# Side-chain swaps in a minibinder against a molybdopterin synthase subunit

The target is the molybdopterin synthase sulfur carrier subunit from Actinomycetota.

Target sequence: MAVTVRLVGDLRKFAGSDTIELEGGGCTLGAAFDELARRHPRLGGELFDERGRLHYALVMLIDGRPAAWPEDREKLIEDGGDVLLTRFHSGG

Starting binder sequence: SAEQFMAAVIFQLIKMFKGEPKVRRELKKDPNVFKNTKTEEEARQAFKKAMKKAMKKVKDKKIKKKLSKIKDEVMSEFIEFVEFEKKRAARKAQ

Co-folded model of the target and the binder:
Amino acid sequence: MAVTVRLVGDLRKFAGSDTIELEGGGCTLGAAFDELARRHPRLGGELFDERGRLHYALVMLIDGRPAAWPEDREKLIEDGGDVLLTRFHSGG
Amino acid sequence: SAEQFMAAVIFQLIKMFKGEPKVRRELKKDPNVFKNTKTEEEARQAFKKAMKKAMKKVKDKKIKKKLSKIKDEVMSEFIEFVEFEKKRAARKAQ
């Protein structure tokens, strides 16, 4: 009864875990990111720049399929679905 | 899947190297190289080969070094992705 966020690479240290469960059934990608940043402000600071835009070095897969921001902001992640997040340091 | 992970990485690298047309062109030549990979190791080797091809087209040492460092980072993160997928499959099998 949740959407699972999987963190790979250095993103884990900003949440203190390699997974985060978002309760409440399915949600949009945008809602998932909002909740993620609210619950884990340090992770939110790494995912979004000061203007609220997602860092371009971030890789996202919704249920194993590549996703884009902001184009997929309203894409639904069904209950039991997952989002994998990772990024490259060297891309900065 | 391993192939989708690597394809997503390549797509993001194409965006990152917007100012490097030779790098972008080489990365775009092999967008489907991962479709026939059947194992994690095959996907890993296909990515390594794609990065080496891109690096060969670049004469600027700074850009080549950046590509090499990204290659190493992705290889490390791929190992973690594979472990995540194994844990996911194990949970679903229970």
């Amino acid at each position: 009864m949740a959407v699972t966020v999987r963190l790979v690479g250095d993103l884990r240290k900003f949440a203190g875990s390699d997974t985060i469960e978002l309760e409440g059934g399915g949600c949009t990608l945008g809602a998932a990111f909002d909740e993620l940043a609210r619950r884990h402000p340090r992770l939110g600071g790494e995912l979004f720049d000061e203007r609220g835009r997602l860092h371009y070095a971030l890789v996202m897969l919704i249920d194993g399929r590549p996703a884009a921001w902001p184009e997929d902001r309203e894409k639904l992640i069904e209950d039991g679905g997952d989002v994998l997040l990772t990024r490259f340091h060297s891309g900065g | 899947s391993a192939e989708q992970f690597m394809a997503a990485v390549i797509f993001q690298l194409i965006k990152m190297f917007k100012g490097e047309p030779k790098v972008r062109r080489e990365l775009k030549k092999d967008p489907n190289v991962f479709k026939n990979t059947k194992t994690e190791e095959e996907a890993r080797q296909a990515f390594k080969k794609a990065m080496k091809k891109a690096m060969k087209k670049v004469k600027d040492k700074k850009i080549k070094k950046k590509l090499s460092k990204i290659k190493d980072e992705v290889m490390s993160e791929f190992i973690e992705f594979v472990e995540f997928e194994k844990k996911r499959a194990a949970r679903k099998a229970q």

All structures and outcomes here are computed rather than measured, with each swap judged from a prediction of the complex.

## 1. Mutant E77N

What happens when the binder's Glu77, in helix 5, becomes a shorter, neutral asparagine?

Result: The predicted effect is positive, and this mutant becomes the working design. Asn77 keeps the glutamate's hydrogen bond to target Thr86, adds one to the backbone of Arg87 and packs against Val8. An amide can both donate and accept hydrogen bonds, which may suit this strand better than a carboxylate. The gain comes despite lost hydrogen bonds at binder Gln12 and Glu73.

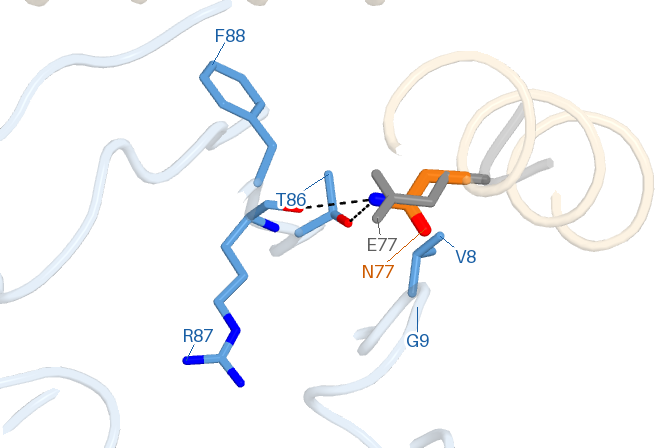
E77N beside target Val8, Thr86 and Arg87, with the old side chain gray, the new one orange and target residues blue. Here and below, any dashes link polar atoms that lie close in one sampled model; only those that persist from model to model count as bonds in the text.

## 2. Mutant F81Y+F84Y

Do hydroxyl groups on two helix 5 rings make a difference?

Result: The mutant scores level with the working design and is set aside. Binder Tyr81 keeps target Leu61 but loses Leu84. Binder Tyr84 stays against target Arg6, picks up Leu84 and hydrogen-bonds to Asp82, so gains and losses may cancel.

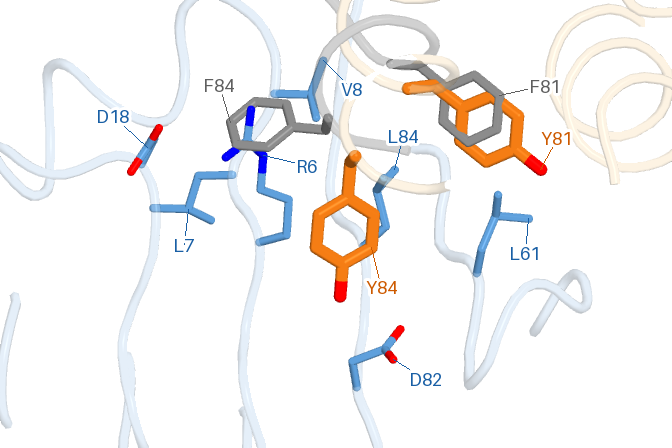
F81Y+F84Y with target Arg6, Leu61, Asp82 and Leu84.

## 3. Mutant Q4H

How does histidine compare with the binder's Gln4 in helix 1?

Result: The predicted effect is neutral, and Gln4 stays. Both side chains lie against Arg65 and Pro66 in a target loop, and the ring appears to add nothing.

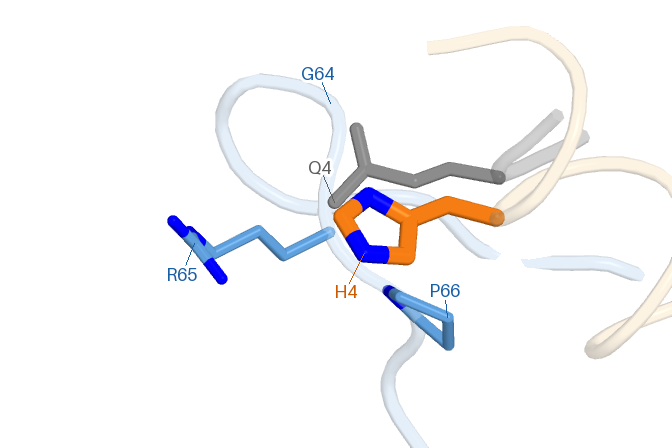
Q4H beside target Gly64, Arg65 and Pro66.

## 4. Mutant Q4V+A8R+K69R

What follows from valine and arginine in helix 1, plus another arginine in helix 5?

Result: There is little predicted change, so none is kept. Binder Val4 holds target Pro66 but gives up Arg65. Binder Arg8 trades alanine's contact with target Pro66 for Val59 and a hydrogen bond to the Ala67 backbone. Binder Arg69, unlike the lysine, bonds to the backbone of target His89. Extra hydrogen bonds do not guarantee a better design.

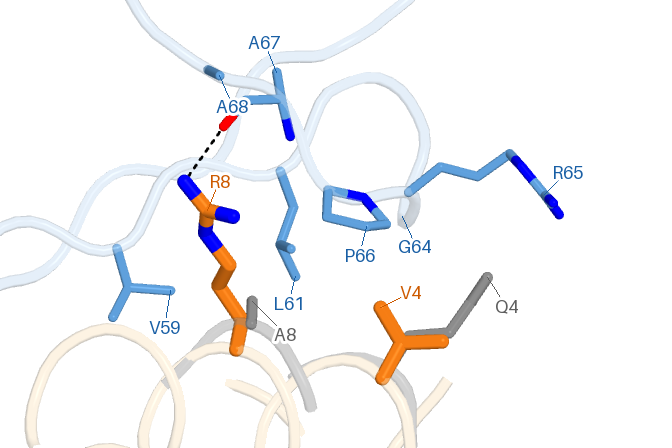
Q4V and A8R near target Val59, Arg65, Pro66 and Ala67.

## 5. Mutant K62R+E73I

How does helix 5 respond to arginine at 62 and a hydrophobic residue at 73?

Result: It makes no clear difference, and the working design stands. Binder position 62 has no lasting target contact with either side chain. Binder Ile73 packs against target Phe88 and His89 as glutamate does, but cannot make its hydrogen bonds to His89. A regained bond from binder Gln12 to the target's Tyr56 backbone may compensate.

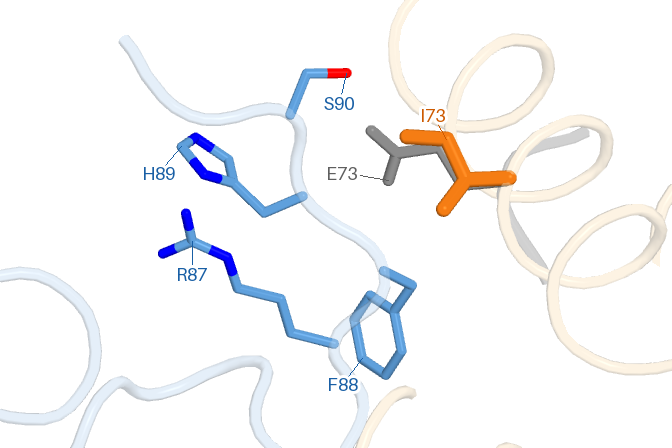
E73I alongside target Phe88 and His89.

## 6. Mutant V74E

What does a negative charge do in place of the binder's Val74?

Result: The predicted effect is strongly negative, and valine stays. Val74 rests against target Phe88, whereas the mutant cannot be placed reliably on the target. A likely reason is the cost of stripping water from a carboxylate in hydrophobic surroundings.

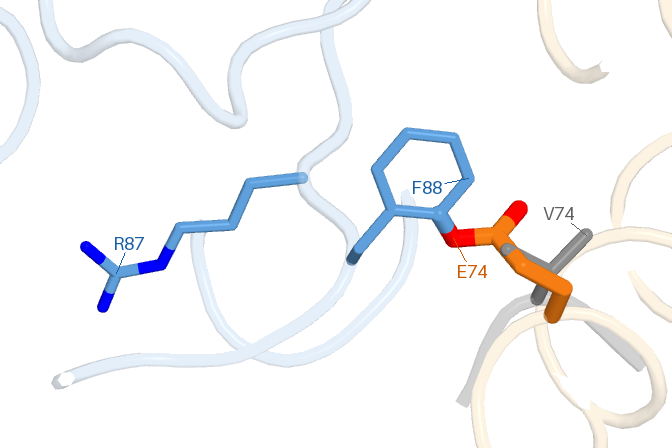
V74E with target Arg87 and Phe88.

## 7. Mutant M16F+R88D

What comes of an aromatic ring in helix 1 and a charge reversal in helix 5?

Result: The pair roughly ties with the working design and is not kept. Binder Phe16 adds target Tyr56 to methionine's contacts with Phe88 and Ser90. Binder Arg88 forms a salt bridge with target Asp82, while its aspartate replacement pairs with target Arg6. This patch offers a partner for either charge.

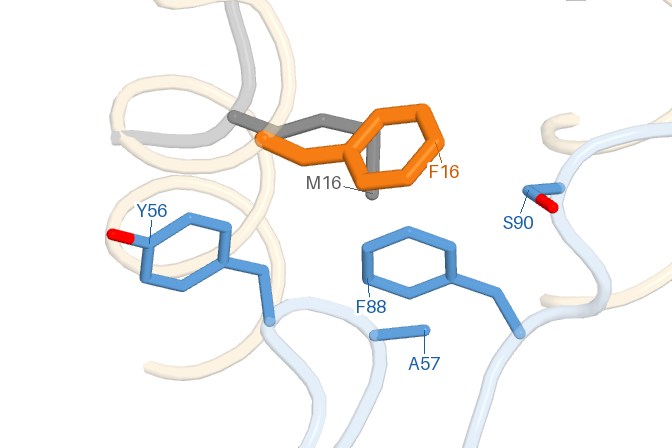
M16F among target Tyr56, Phe88 and Ser90.

## 8. Mutant Q4V+A8F

How does helix 1 fare with valine at 4 and phenylalanine at 8?

Result: This mutant scores far below the working design and is dropped. Binder Gln4 and Ala8 both touch target Pro66 beforehand, and no dependable arrangement emerges afterward. Since Q4V is tolerated in mutant 4, suspicion falls on the rigid ring at position 8, though that swap is not tested alone.

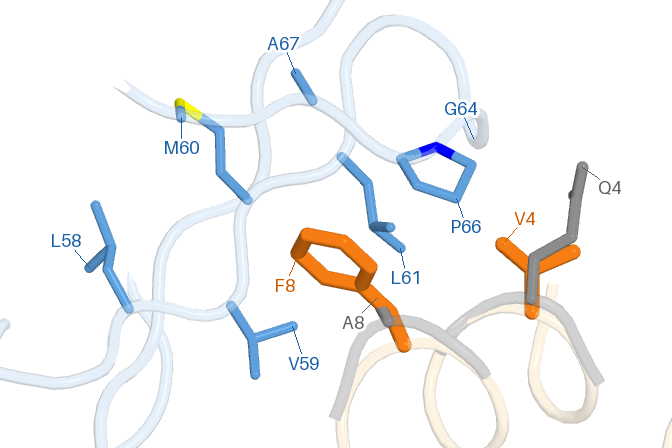
Q4V+A8F near target Val59, Leu61 and Pro66.

## 9. Mutant V74I+E85L

What if helix 5 becomes more hydrophobic at two positions?

Result: The predicted effect is large and negative, so both swaps are discarded. Binder Val74 contacts target Phe88, Glu85 has no regular partner, and the mutant's placement is too uncertain to explain the drop. Crowding at 74 or the lost charge at 85 could be responsible.

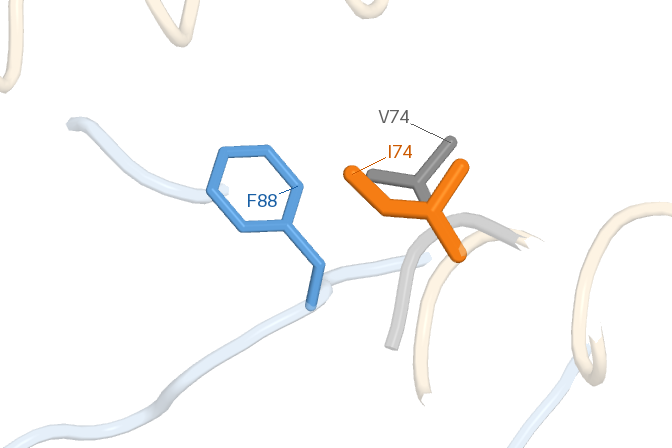
V74I next to target Phe88.

## 10. Mutant Q4L+K15Q+K69D

Does it matter if the binder gains a leucine and gives up two lysines?

Result: The prediction hardly moves, and the working design is unchanged. Binder Leu4 takes over glutamine's contacts with target Arg65 and Pro66. Binder Gln15 loses the lysine's faint touch on target Trp69, and position 69 remains unengaged. Neither lysine seems important at this stage.

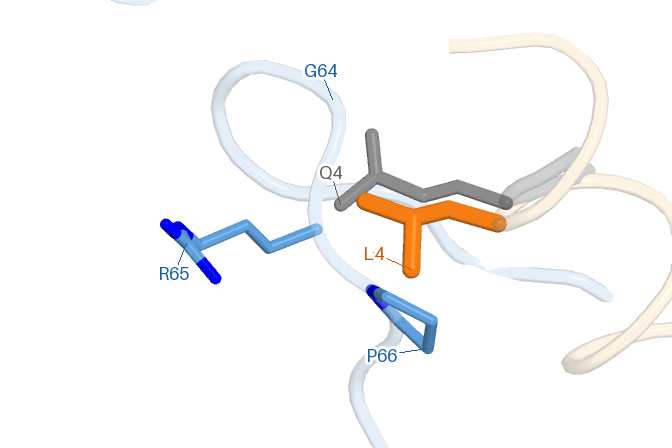
Q4L beside target Arg65 and Pro66.

## 11. Mutant L13M+E85I+R88E

What is the effect of methionine in helix 1 with isoleucine and glutamate in helix 5?

Result: The trio scores far below the working design and is rejected. Beforehand, binder Leu13 meets target Phe88 and binder Arg88 pairs with target Asp82; afterward, the complex has no trustworthy geometry. No single swap can be blamed, but, as in mutant 9, the binder's Glu85 has turned hydrophobic.

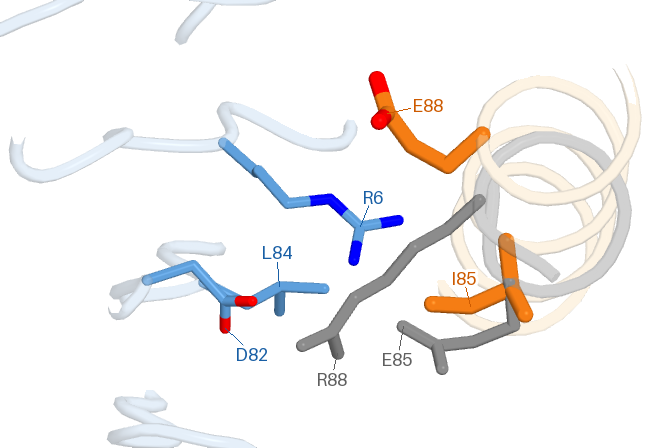
E85I and R88E overlaid on the working design's pose, with target Arg6, Asp82 and Leu84.

## 12. Mutant F84M

How does a flexible methionine compare with the binder's Phe84?

Result: It scores above the working design and is carried forward. Phenylalanine packs only against target Arg6, while methionine also reaches Val8 and Asp18, perhaps because it can bend to follow the surface. Elsewhere, binder Val9 gains contact with target Val59, and binder Phe11 with target Ala68.

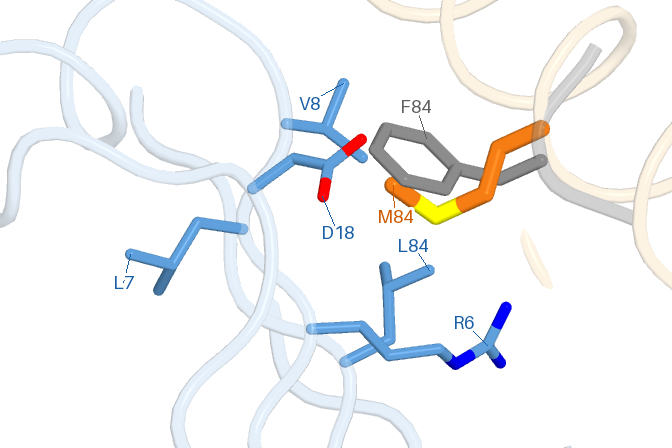
F84M with target Arg6, Val8 and Asp18.

## 13. Mutant A8K

What happens when lysine replaces the binder's small Ala8?

Result: The predicted effect is sharply negative, and alanine remains. Lysine contacts target Val59 instead of Pro66, and binder Phe5 shifts from target Leu61 and Leu84 to Val59. This suggests that helix 1 is nudged out of its seat. Size and charge alone cannot explain it, because arginine is tolerated here alongside other swaps in mutant 4.

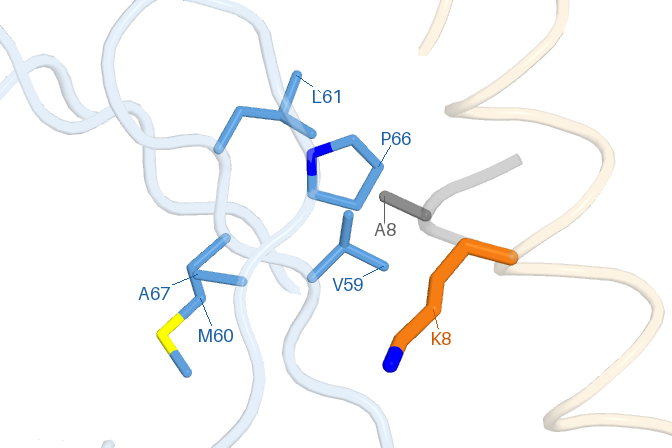
A8K near target Val59, Leu61 and Pro66.

## 14. Mutant F5V+K15R+F81W

What follows from shrinking one binder phenylalanine, enlarging another and putting arginine at 15?

Result: The mutant scores below the working design and is not adopted. Binder Phe5 covers target Leu61, Leu84 and Thr86, but valine only grazes Leu61. Binder Trp81 leaves target Leu61 and Leu84 for Val8, Thr86 and Phe88. Binder Arg15 preserves lysine's bonds to the target's Trp69 backbone and Glu71, and adds contact with Ala68. Reduced packing on the two target leucines is a plausible cause.

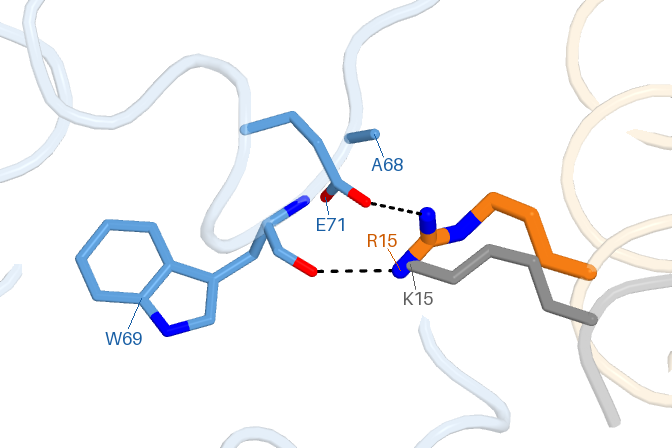
K15R with target Ala68, Trp69 and Glu71.

## 15. Mutant A7L+V9T+L13M

How do three swaps along helix 1 act together?

Result: Their predicted effect is positive, and all three join the working design. Binder Leu7, like alanine, just brushes target Pro66. Binder Thr9 loosens valine's contact with target Val59, and Met13 replaces leucine against target Phe88. Binder Asn77 gains packing against target Thr86, but the contacts do not clearly explain the improvement.

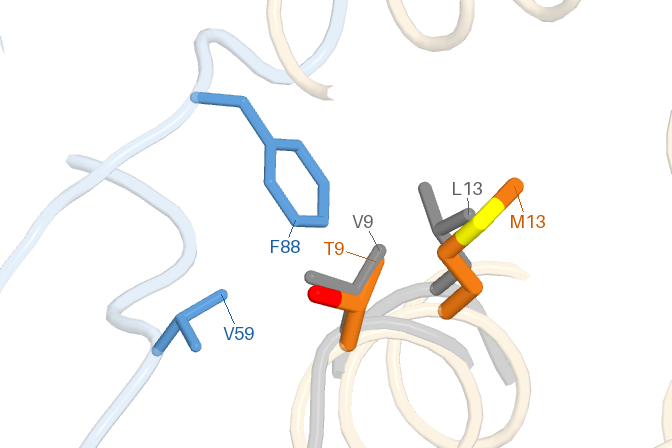
V9T and L13M beside target Val59 and Phe88.

## 16. Mutant F11L+E73I

What does isoleucine at binder position 73 do when paired with leucine at 11?

Result: The pair scores above the working design and is kept. Binder Leu11 touches target Pro66 more lightly than phenylalanine, while binder Leu7 settles onto that proline and Ala8 onto target Leu61. Binder Ile73 again packs against target Phe88 and His89 without hydrogen bonds. E73I brings no gain in mutant 5, so the smaller residue at 11 may matter, but the backgrounds differ.

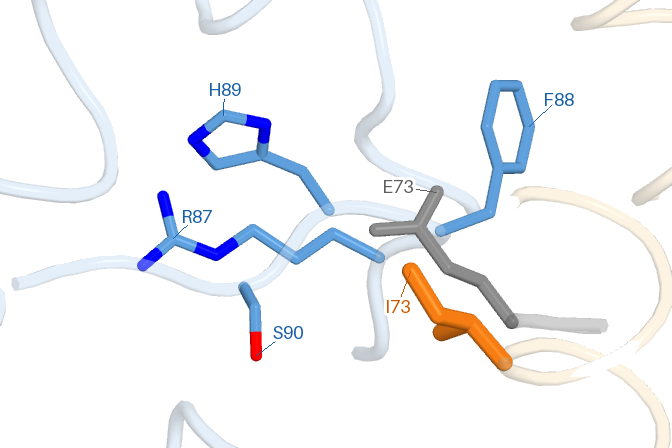
E73I with target Arg87, Phe88, His89 and Ser90.

## 17. Mutant M16Y

How does tyrosine perform in place of the binder's Met16?

Result: The predicted effect is neutral, so methionine stays. Tyrosine keeps target Tyr56 and Phe88 and adds Ala57. That may be offset as binder Gln12 loses target Ala57, and binder Thr9 and Val74 lose target Phe88.

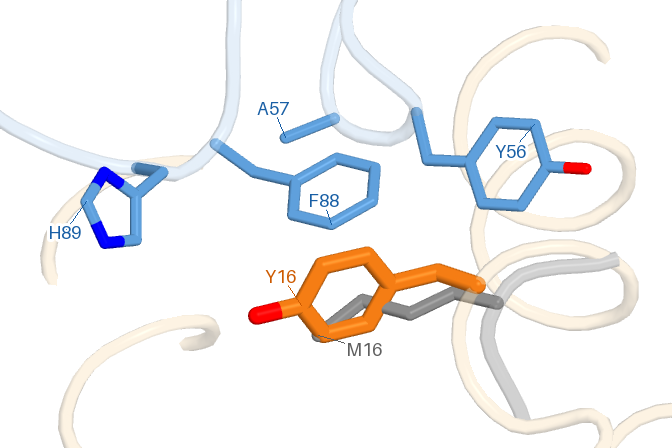
M16Y among target Tyr56, Ala57 and Phe88.

## 18. Mutant M16Y+K18R

What if the same tyrosine comes with an arginine in the nearby binder loop?

Result: This mutant scores above the working design and replaces it. Binder Tyr16 repeats its contacts from mutant 17. Where Lys18 has no stable partner, Arg18 packs against target Tyr56 and hydrogen-bonds to it, as suits a flat guanidinium group. The comparison credits K18R, at least when Tyr16 is present.

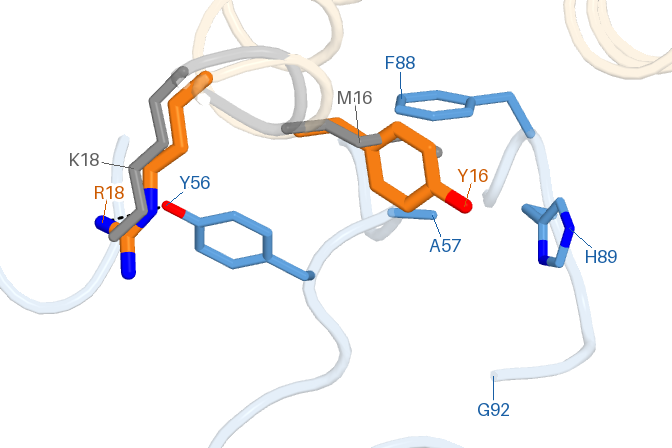
M16Y+K18R with target Tyr56, Ala57 and Phe88.

## The best design and what the target wants

Mutant 18 is the best overall and scores far above the start. It carries A7L+V9T+F11L+M16Y+K18R+E73I+E77N+F84M together with L13M.

Final sequence: SAEQFMLATILQMIKYFRGEPKVRRELKKDPNVFKNTKTEEEARQAFKKAMKKAMKKVKDKKIKKKLSKIKDIVMSNFIEFVEMEKKRAARKAQ

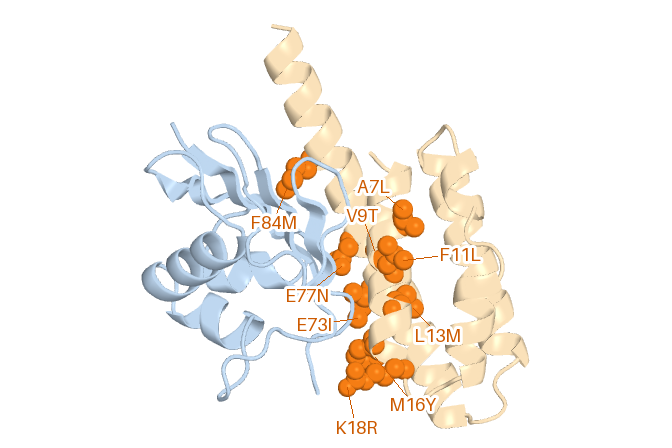
The whole final complex, with the target pale blue, the binder pale orange and side chains that differ from the start as orange spheres.

The predictions favor surrounding target Phe88 with hydrophobic and aromatic side chains from helices 1 and 5, here binder Met13, Tyr16, Ile70 and Ile73. They also favor keeping binder Phe5 and Phe81 against target Leu84, a small alanine at 8 beside target Leu61 and Pro66, and a flexible methionine at 84 across target Arg6, Val8 and Asp18.

Among polar groups, the best-supported choices are binder Asn77, bonding to target Thr86 and the Arg87 backbone, and binder Arg18 against target Tyr56, whose backbone also bonds to binder Gln12. Modelled salt bridges link binder Lys15, Glu80, Glu85 and Arg88 to target Glu71, Arg12, Arg6 and Asp82, respectively.

In the binder, the predictions argue most clearly against glutamate at 74 and lysine at 8. On the weaker evidence of combined swaps, they also discourage phenylalanine at 8, isoleucine at 74, hydrophobic residues at 85, and shrinking Phe5 while enlarging Phe81.